# Designing a minibinder for a PrcB family protein

A lone tryptophan near the end of the target chain marks this site, alongside a loop rich in leucine, isoleucine and alanine. The target is a protease complex subunit PrcB family protein from a Rhodothermales bacterium, possibly just one domain of it. Every structure and binding effect described here is computed rather than measured.

Target sequence: MKAAHTLTALLVALSMTGCGADSEILTEGDYLFFERIGIGQAGALTDTAEWVLRDSTSWAEAQEQLQPLAAFEPVDFSQEVVIVVAIPTESGGYHIELESVEEMEDHVLVSYLFHEPALDCITLSALALPFQAVSVKRFEGKPVRFERRTQKYECTWKQ

Starting minibinder, 64 residues: GFYIDKSGFDDITVVVNGEEVEIDEDDYVYLGNDEDEDYEYFKVEVYDEDGRLLMSDYYPADLQ

Co-folded model of the target and the binder:
């Protein structure tokens, strides 16, 4: 399912009713709906990818570098763009979770969690490429910034 | 194949695509059964001796 509804915050506007000042504006950006279109643990990349793909040709080329668990969901590039995060790892157990795509006045912020197994989790000692691809309502004309948070998770057997 | 970091567990059962496999003395799992050539991923599950799931992950069947 797509993330929660778009939130628009005009923080400055709230502070001044009757006062008349539509001050500049404690705005958060608008949260864009996104839909997970693919996820996997393997591929050909040797470096971190944080991609925004805006047409079917570039998306097709990107797909050649990724090995999804199931076929990617279709994308309509007249309405959508694709965001991919892929991170090469030295072992299994890692995964990526897109948290939000927030369109601000001067940029788009993509926030994601990089889930890292706790040191004592059982893992496969093999190279991996955890990735997630999402489709997002099309946005234009702004640089995109990525923000990673790394979060250790408790192994299944621990609680 | 791949090595498993058992993280100190002694008696584990490794299941690959629903079938129990042997793990050698070096904690290596051999995937040389060519009859599984059509899998894009091997699903790997590891259990303790009481049948509790310790981990689940996917291993690519053909590393390119």
């Amino acid at each position: 399912m797509k993330a929660a509804h778009t939130l628009t915050a005009l923080l400055v506007a709230l502070s001044m009713t009757g006062c008349g000042a539509d001050s500049e504006i404690l705005t958060e950006g608008d949260y864009l709906f996104f839909e997970r279109i693919g996820i996997g643990q393997a591929g050909a990349l040797t470096d971190t990818a944080e991609w925004v793909l805006r047409d079917s040709t570039s998306w097709a080329e990107a797909q050649e570098q990724l090995q999804p668990l199931a076929a990617f969901e279709p994308v309509d590039f007249s309405q959508e763009v694709v965001i991919v995060v892929a991170i090469p790892t030295e072992s299994g157990g890692y995964h990526i979770e897109l948290e939000s795509v927030e369109e601000m006045e001067d940029h788009v912020l993509v926030s994601y969690l990089f889930h890292e197994p706790a040191l004592d989790c059982i893992t496969l000692s093999a190279l991996a490429l955890p990735f997630q691809a999402v489709s997002v309502k099309r946005f234009e004309g702004k640089p995109v910034r990525f923000e990673r948070r790394t979060q250790k998770y408790e192994c299944t057997w621990k609680q | 194949g791949f090595y498993i970091d058992k993280s100190g567990f002694d008696d584990i059962t490794v299941v690959v695509n629903g079938e129990e496999v042997e793990i050698d003395e070096d904690d290596y799992v051999y995937l040389g059964n060519d009859e599984d050539e059509d899998y894009e991923y091997f699903k790997v599950e590891v259990y303790d001796e009481d049948g509790r799931l310790l981990m689940s992950d996917y291993y690519p069947a053909d590393l390119q």

At the start, the binder's first strand and the following loop form backbone hydrogen bonds with target S125 and T123. Its fourth and fifth strands cover target L124 and reach toward Q41, A42 and L69. Each variant is built on, and compared with, the best design so far.

## The tryptophan and the paired strand

With F9M/R52N, would the binder hold the target more firmly? Yes, more firmly, the prediction says, and both edits are carried forward. In the binder's loops, M9 packs against target I122 and W157 as F9 did, while N52 gives up the arginine's packing and hydrogen bond with W157. Flexible methionine may fit this greasy patch more easily, but the contacts do not explain the gain.

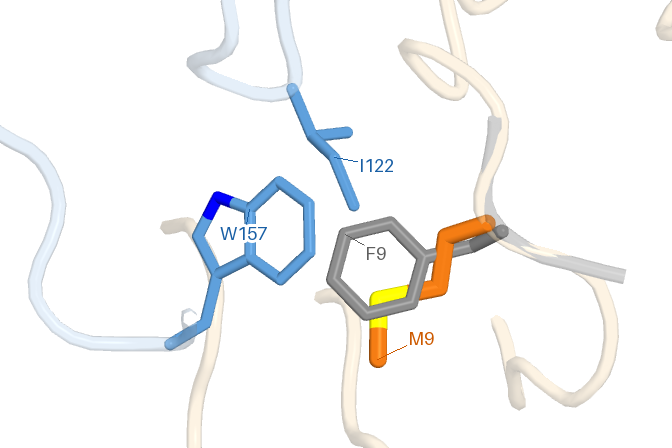
F9M beside target I122 and W157, with the old side chain gray, the new one orange and target residues blue. Dashes in these pictures mark polar contacts in a single prediction; the text follows the consensus of the predictions, so the two can differ.

Should Y3T/Y59W go into affinity maturation? No; it is predicted to undermine binding. In the binder's first strand, T3 keeps the backbone hydrogen bond to target S125 and adds packing there. In the fifth, W59 meets target L124 and A126 as the tyrosine did. No contact is lost, so the cause is unclear.

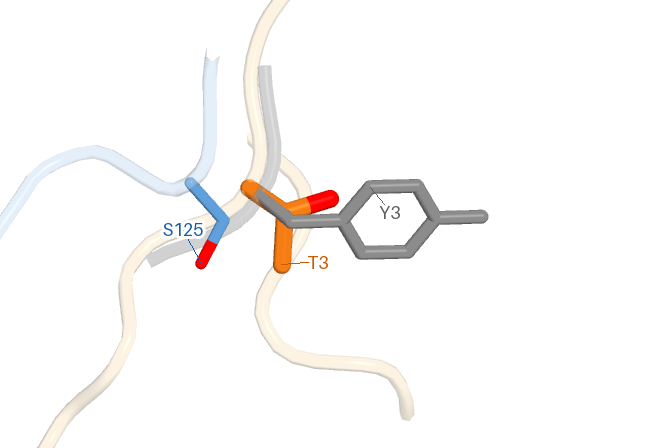
Y3T beside target S125.

Is the binder improved by Y3Q/K6E? It appears not; predicted binding worsens sharply. Q3 retains the backbone bond to target S125, and loop residue 6 only grazes target I122 either way. Reversing a positive charge on an already acidic binder may be costly, as may losing the tyrosine, but the contacts show neither.

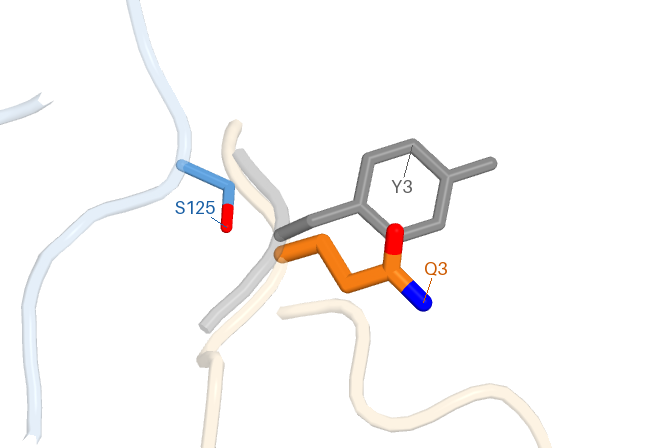
Y3Q beside target S125.

## The D120 loop and its flanks

Would S7Y/L63E give a firmer hold? No, the modelled hold is weaker. Binder loop residue S7 packed against target D120 and hydrogen-bonded to its backbone; Y7 only packs, against D120 and C121. Position 63, in the binder's tail, has no lasting contact before or after. The ring may be too bulky, or the added charge unhelpful.

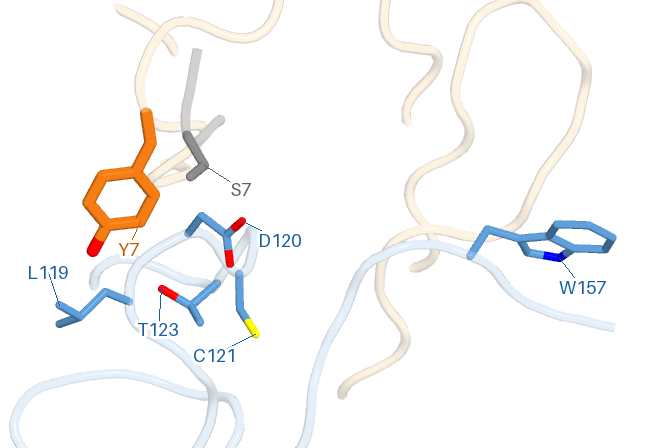
S7Y among target L119, D120, C121 and T123.

Does F2Y/Y59S belong in affinity maturation? No; it is expected to undermine binding severely. In the first strand, residue 2 shifts from target L124 to A126. S59 merely brushes L124 and leaves A126, and binder D57 also comes off L124. New contacts with target C121 and P68 apparently cannot make up for uncovering the leucine.

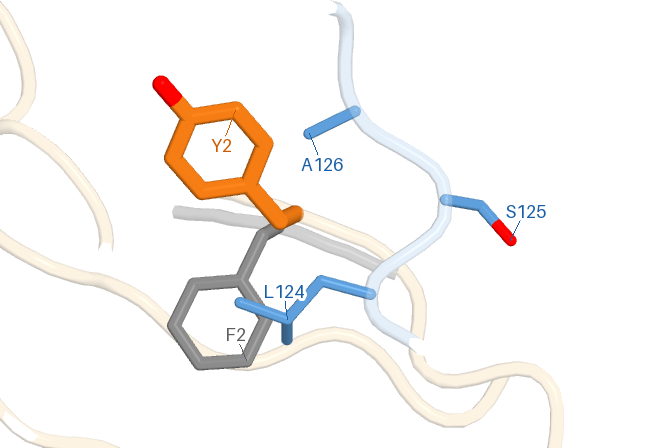
F2Y beside target L124, S125 and A126.

Does D5N/K6R improve the binder? It appears so in the prediction, and both edits are kept. In the loop after the first strand, N5 preserves the backbone bond to target T123, R6 grazes target I122 as lysine did, and binder M9 slips off I122. The contacts offer no explanation, though shedding a negative charge near target D120 could help.

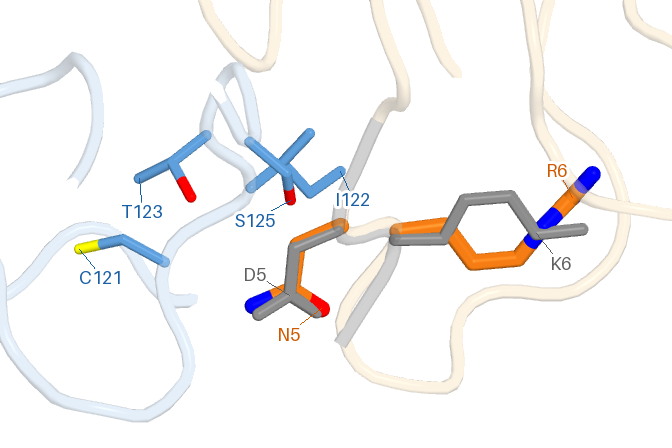
D5N/K6R beside target C121, I122, T123 and S125.

## The fifth strand and the tail

Would the binder grip more firmly with M9E/D57Y? No, far less firmly by prediction, and no reliable bound arrangement emerges. Binder M9 lay against target W157, while D57, in the fifth strand, packed against target L124 and hydrogen-bonded to the G93 backbone. A charge beside the tryptophan or a large ring in the aspartate's place could each be disruptive.

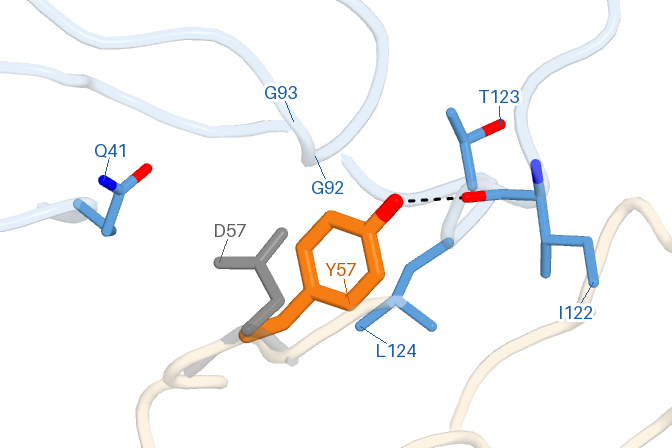
D57Y among target Q41, G92, G93 and L124.

Should R6E/L63D go forward to maturation? No; computed binding falls steeply. E6 still skims target I122, and D63 loses the leucine's faint touch on target Q67. Such small contact changes explain little. Glutamate at binder position 6 again accompanies a large loss, which suggests a charge effect without isolating one.

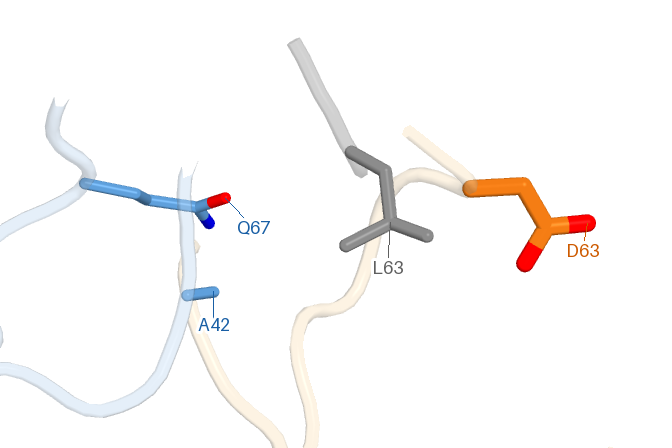
L63D near target A42 and Q67.

Is Y3N/Y59E an improvement? It appears not; modelled binding worsens. N3 keeps the backbone bond to target S125, but E59 scarcely reaches target L124 and A126, where the tyrosine packed. A carboxylate is probably poor cover for these nonpolar side chains, even though binder M9 regains target I122.

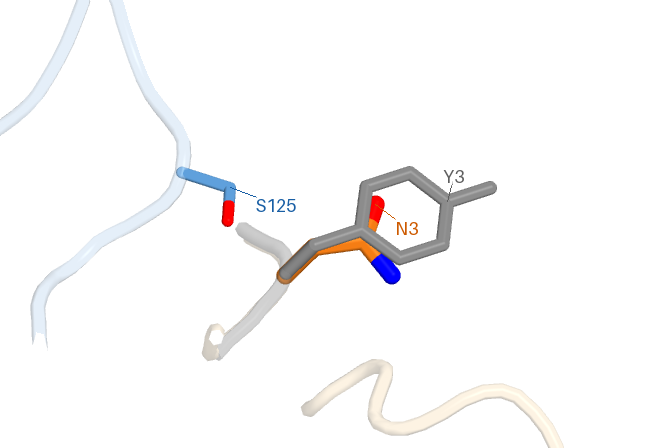
Y3N beside target S125.

Would V46Q/P60I tighten the hold? No, the predicted hold is far weaker, with no dependable placement on the target. Binder V46, in the fourth strand, packed against target I122, and P60, in the fifth, against target A42. Glutamine brings a polar group to a nonpolar contact, and isoleucine removes proline's backbone restraint; either might be responsible.

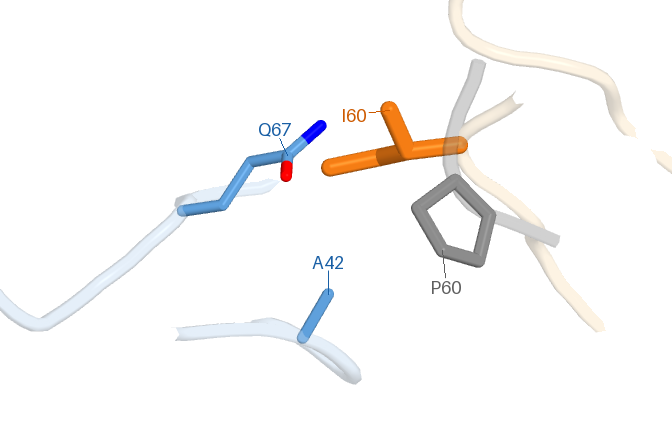
P60I near target A42 and Q67, with the variant laid onto the earlier design's pose.

Is A61S/L63Y worth including in maturation? It is optional; predicted binding seems unaffected, and the best design so far stays. Both tail residues lose their light touch on target Q67, and Y63 settles against target L127. The tail seems peripheral enough that this exchange matters little.

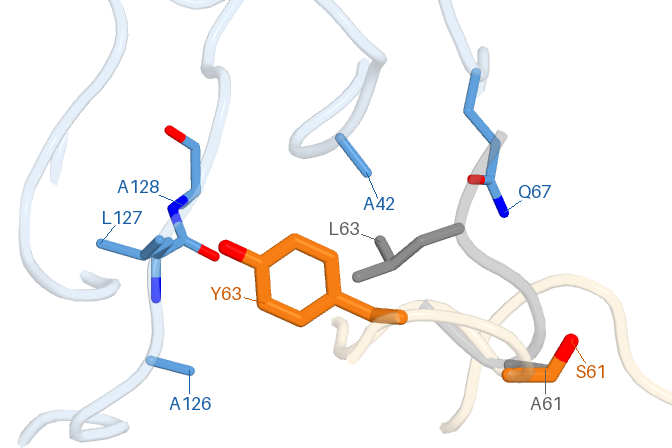
A61S/L63Y near target A42, Q67, A126 and L127.

## The I122 stretch and the surface around Q41

Is the binder better for Y3H/R6Y? It appears not; predicted binding is much worse. H3 keeps the backbone bond to target S125, Y6 now packs against target I122, and binder N5 adds a hydrogen bond to target T123. Binder S7, however, loses its contacts with target D120. The new ring may shift the loop, although losing R6's charge or Y3's ring could also matter.

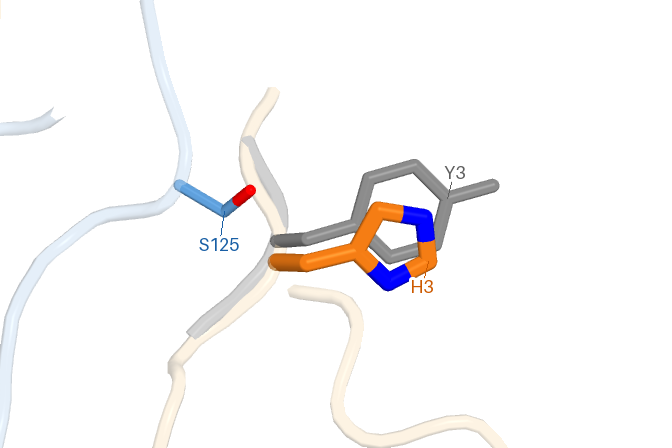
Y3H beside target S125.

With D57S/A61V, would the binder hold on more firmly? No, much less firmly, according to the model. S57 still packs against target L124 but loses the hydrogen bond to the G93 backbone, while V61 grazes target Q67 as alanine did. Binder M9 leaves target W157, and S7 gains a bond to the target's L119 backbone. Serine may be too short for aspartate's polar role.

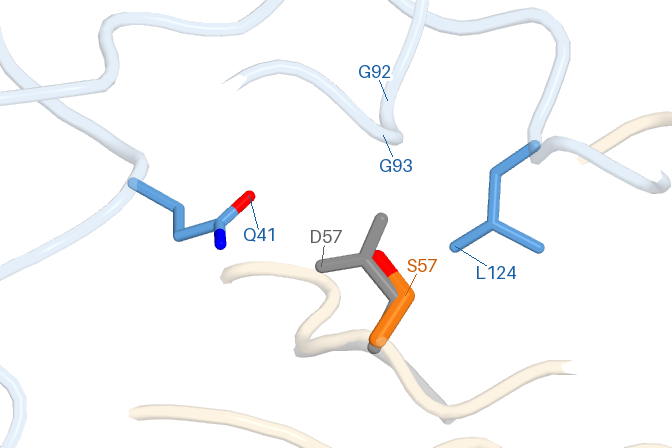
D57S among target Q41, G92, G93 and L124.

Should M9A/M55D enter affinity maturation? No; it is predicted to damage binding badly, and the complex cannot be placed with confidence. Binder M9 rested on target W157, and M55, in the fifth strand, spanned target I122, T123 and L124. Shortening one and charging the other probably strips the cover from this hydrophobic patch.

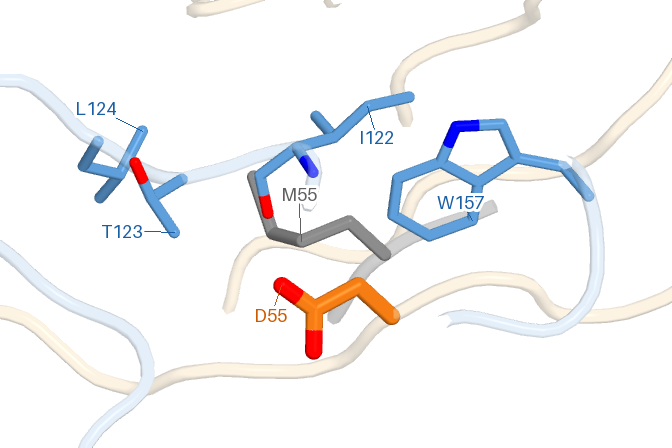
M55D beside target I122, T123, L124 and W157.

Does E40A/Y41R make a better binder? It appears not; computed binding drops sharply. Binder loop residue E40 had a backbone hydrogen bond to target Q67. Y41, in the fourth strand, packed against target Q41, A42, Q67 and L69 and hydrogen-bonded to the backbones of Q41, A42 and Q67. Neither replacement keeps a stable contact, and binder D57 and Y59 lose target G93 and L124 respectively. The tyrosine's ring and hydroxyl probably anchor this side.

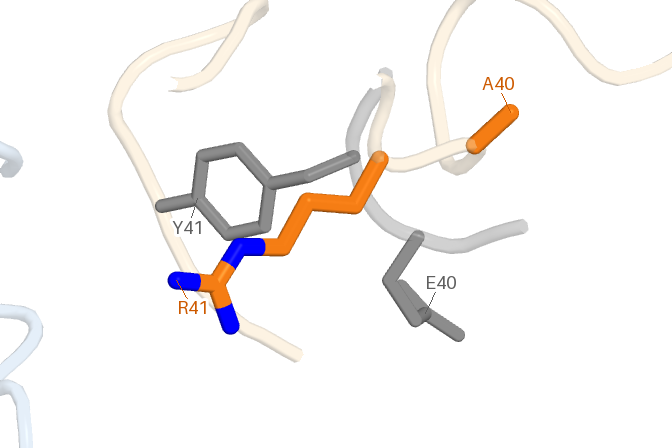
E40A/Y41R, with the old binder laid onto the new pose and no target residue close enough to be drawn.

## The loops bearing L69, W157 and D120

Would N5W/Y58A strengthen the grip? No, the expected grip is far weaker, and the binder finds no convincing position. N5 paired with the backbone of target T123, and Y58, in the fifth strand, packed against target L69. Tryptophan may crowd the pairing, while alanine is probably too small to cover the leucine.

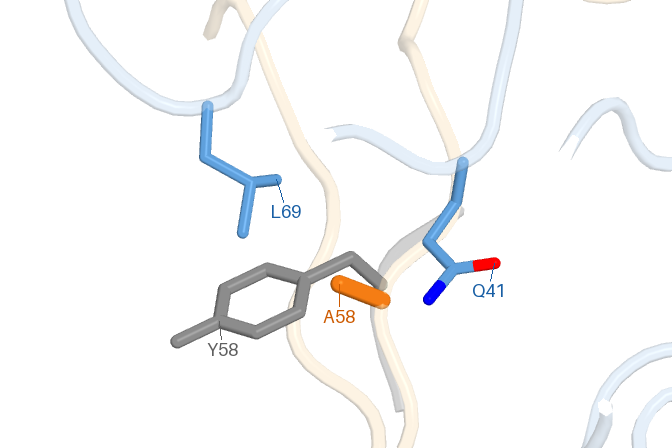
Y58A near target Q41 and L69, with the variant laid onto the earlier design's pose.

Should L54V/L63V be taken into maturation? It is optional; modelled binding is about unchanged, and the edits are not kept. In the fifth strand, V54 stays on target W157 but leaves I122, which binder M9 picks up. V63 loses a slight touch on target Q67. Neighboring nonpolar side chains seem able to share the work of covering I122.

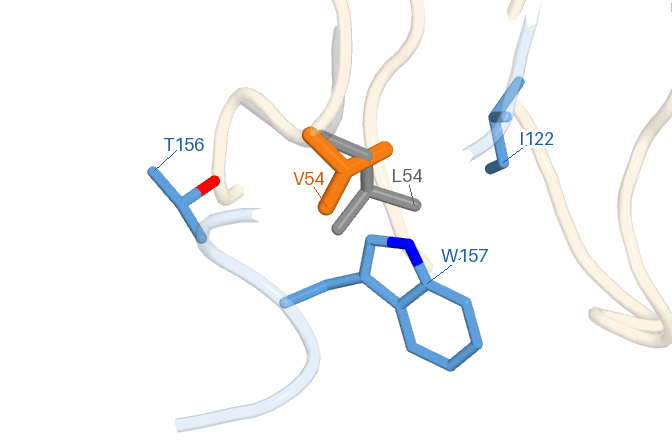
L54V beside target I122, T156 and W157.

Is the binder improved by N5H/Y58E? It appears not; predicted binding is far worse, with no trustworthy bound structure. The edits again affect the backbone pairing with target T123 and the packing against target L69. Glutamate suits a leucine poorly, but both variants that remove binder Y58 also put a ring at position 5, so the effects cannot be separated.

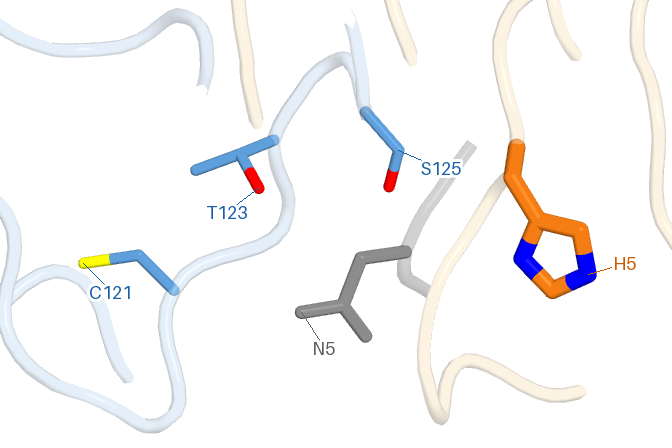
N5H near target C121, T123 and S125, with the variant laid onto the earlier design's pose.

With F2V/S7V, would the binder hold the target more firmly? Yes, more firmly in the prediction, and both edits are kept. V2 packs against target L124, S125 and A126, where phenylalanine met only L124. V7 still packs against target D120 without serine's hydrogen bond, so that bond looks dispensable. Valine favors strands and may seat the first one more snugly, though either edit could supply the gain.

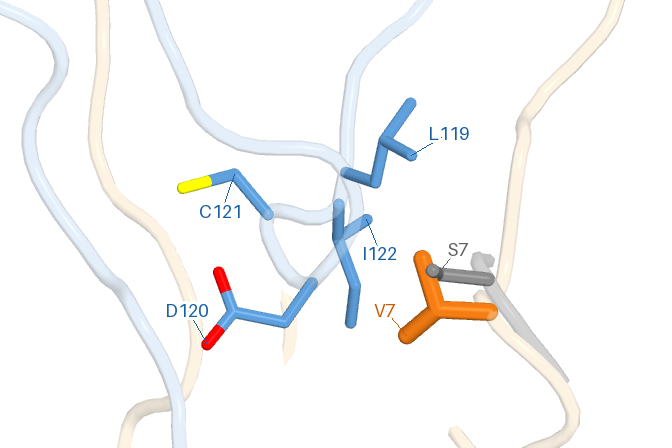
S7V among target L119, D120, C121 and I122.

## The whole interface

Which design comes out best? It is the one combining F2V, D5N, K6R, S7V, F9M and R52N, which is predicted to bind far better than the start, with a confidently modelled interface.

Final sequence: GVYINRVGMDDITVVVNGEEVEIDEDDYVYLGNDEDEDYEYFKVEVYDEDGNLLMSDYYPADLQ

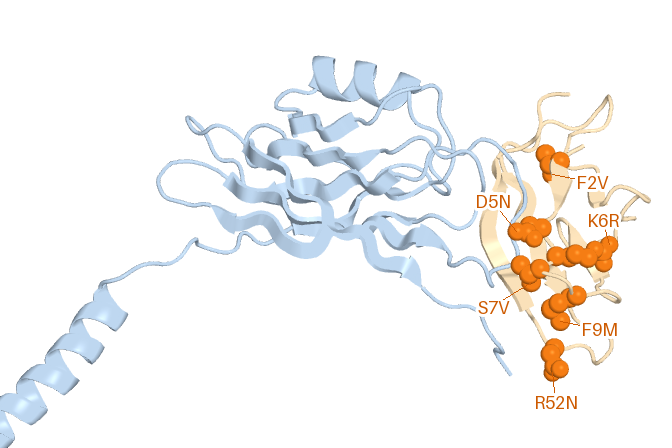
The final complex, with the target pale blue, the binder pale orange and side chains that differ from the start as orange spheres.

What does this target want from a binder? The predictions favor backbone pairing with target T123 and S125, through binder N5 and Y3, surrounded by nonpolar cover. Binder V2, I4, V29, V44 and Y59 cover target L124; I4, V46, L54 and M55 cover I122; and M9 and L54 meet W157. Compact valines are favored at binder positions 2 and 7.

On the other side, the predictions favor binder Y41 for both packing and hydrogen bonding around target Q41, A42 and Q67, with Y58 against L69 and P60 against A42 and A128. Binder D57 supplies a short polar side chain, bonded to target H95 in the final model, and Y59 adds a hydrogen bond to the L124 backbone. Position 6 fares best with a positive charge, while the tail tolerates some uncharged changes.

What should be avoided? Because edits came in pairs, no single one is proven at fault. Still, the predictions disfavor acidic residues at binder positions 6 and 63, charged or much smaller side chains at 9, 55, 58 and 59, rings at 5 to 7, and replacing Y3, Y41 or D57.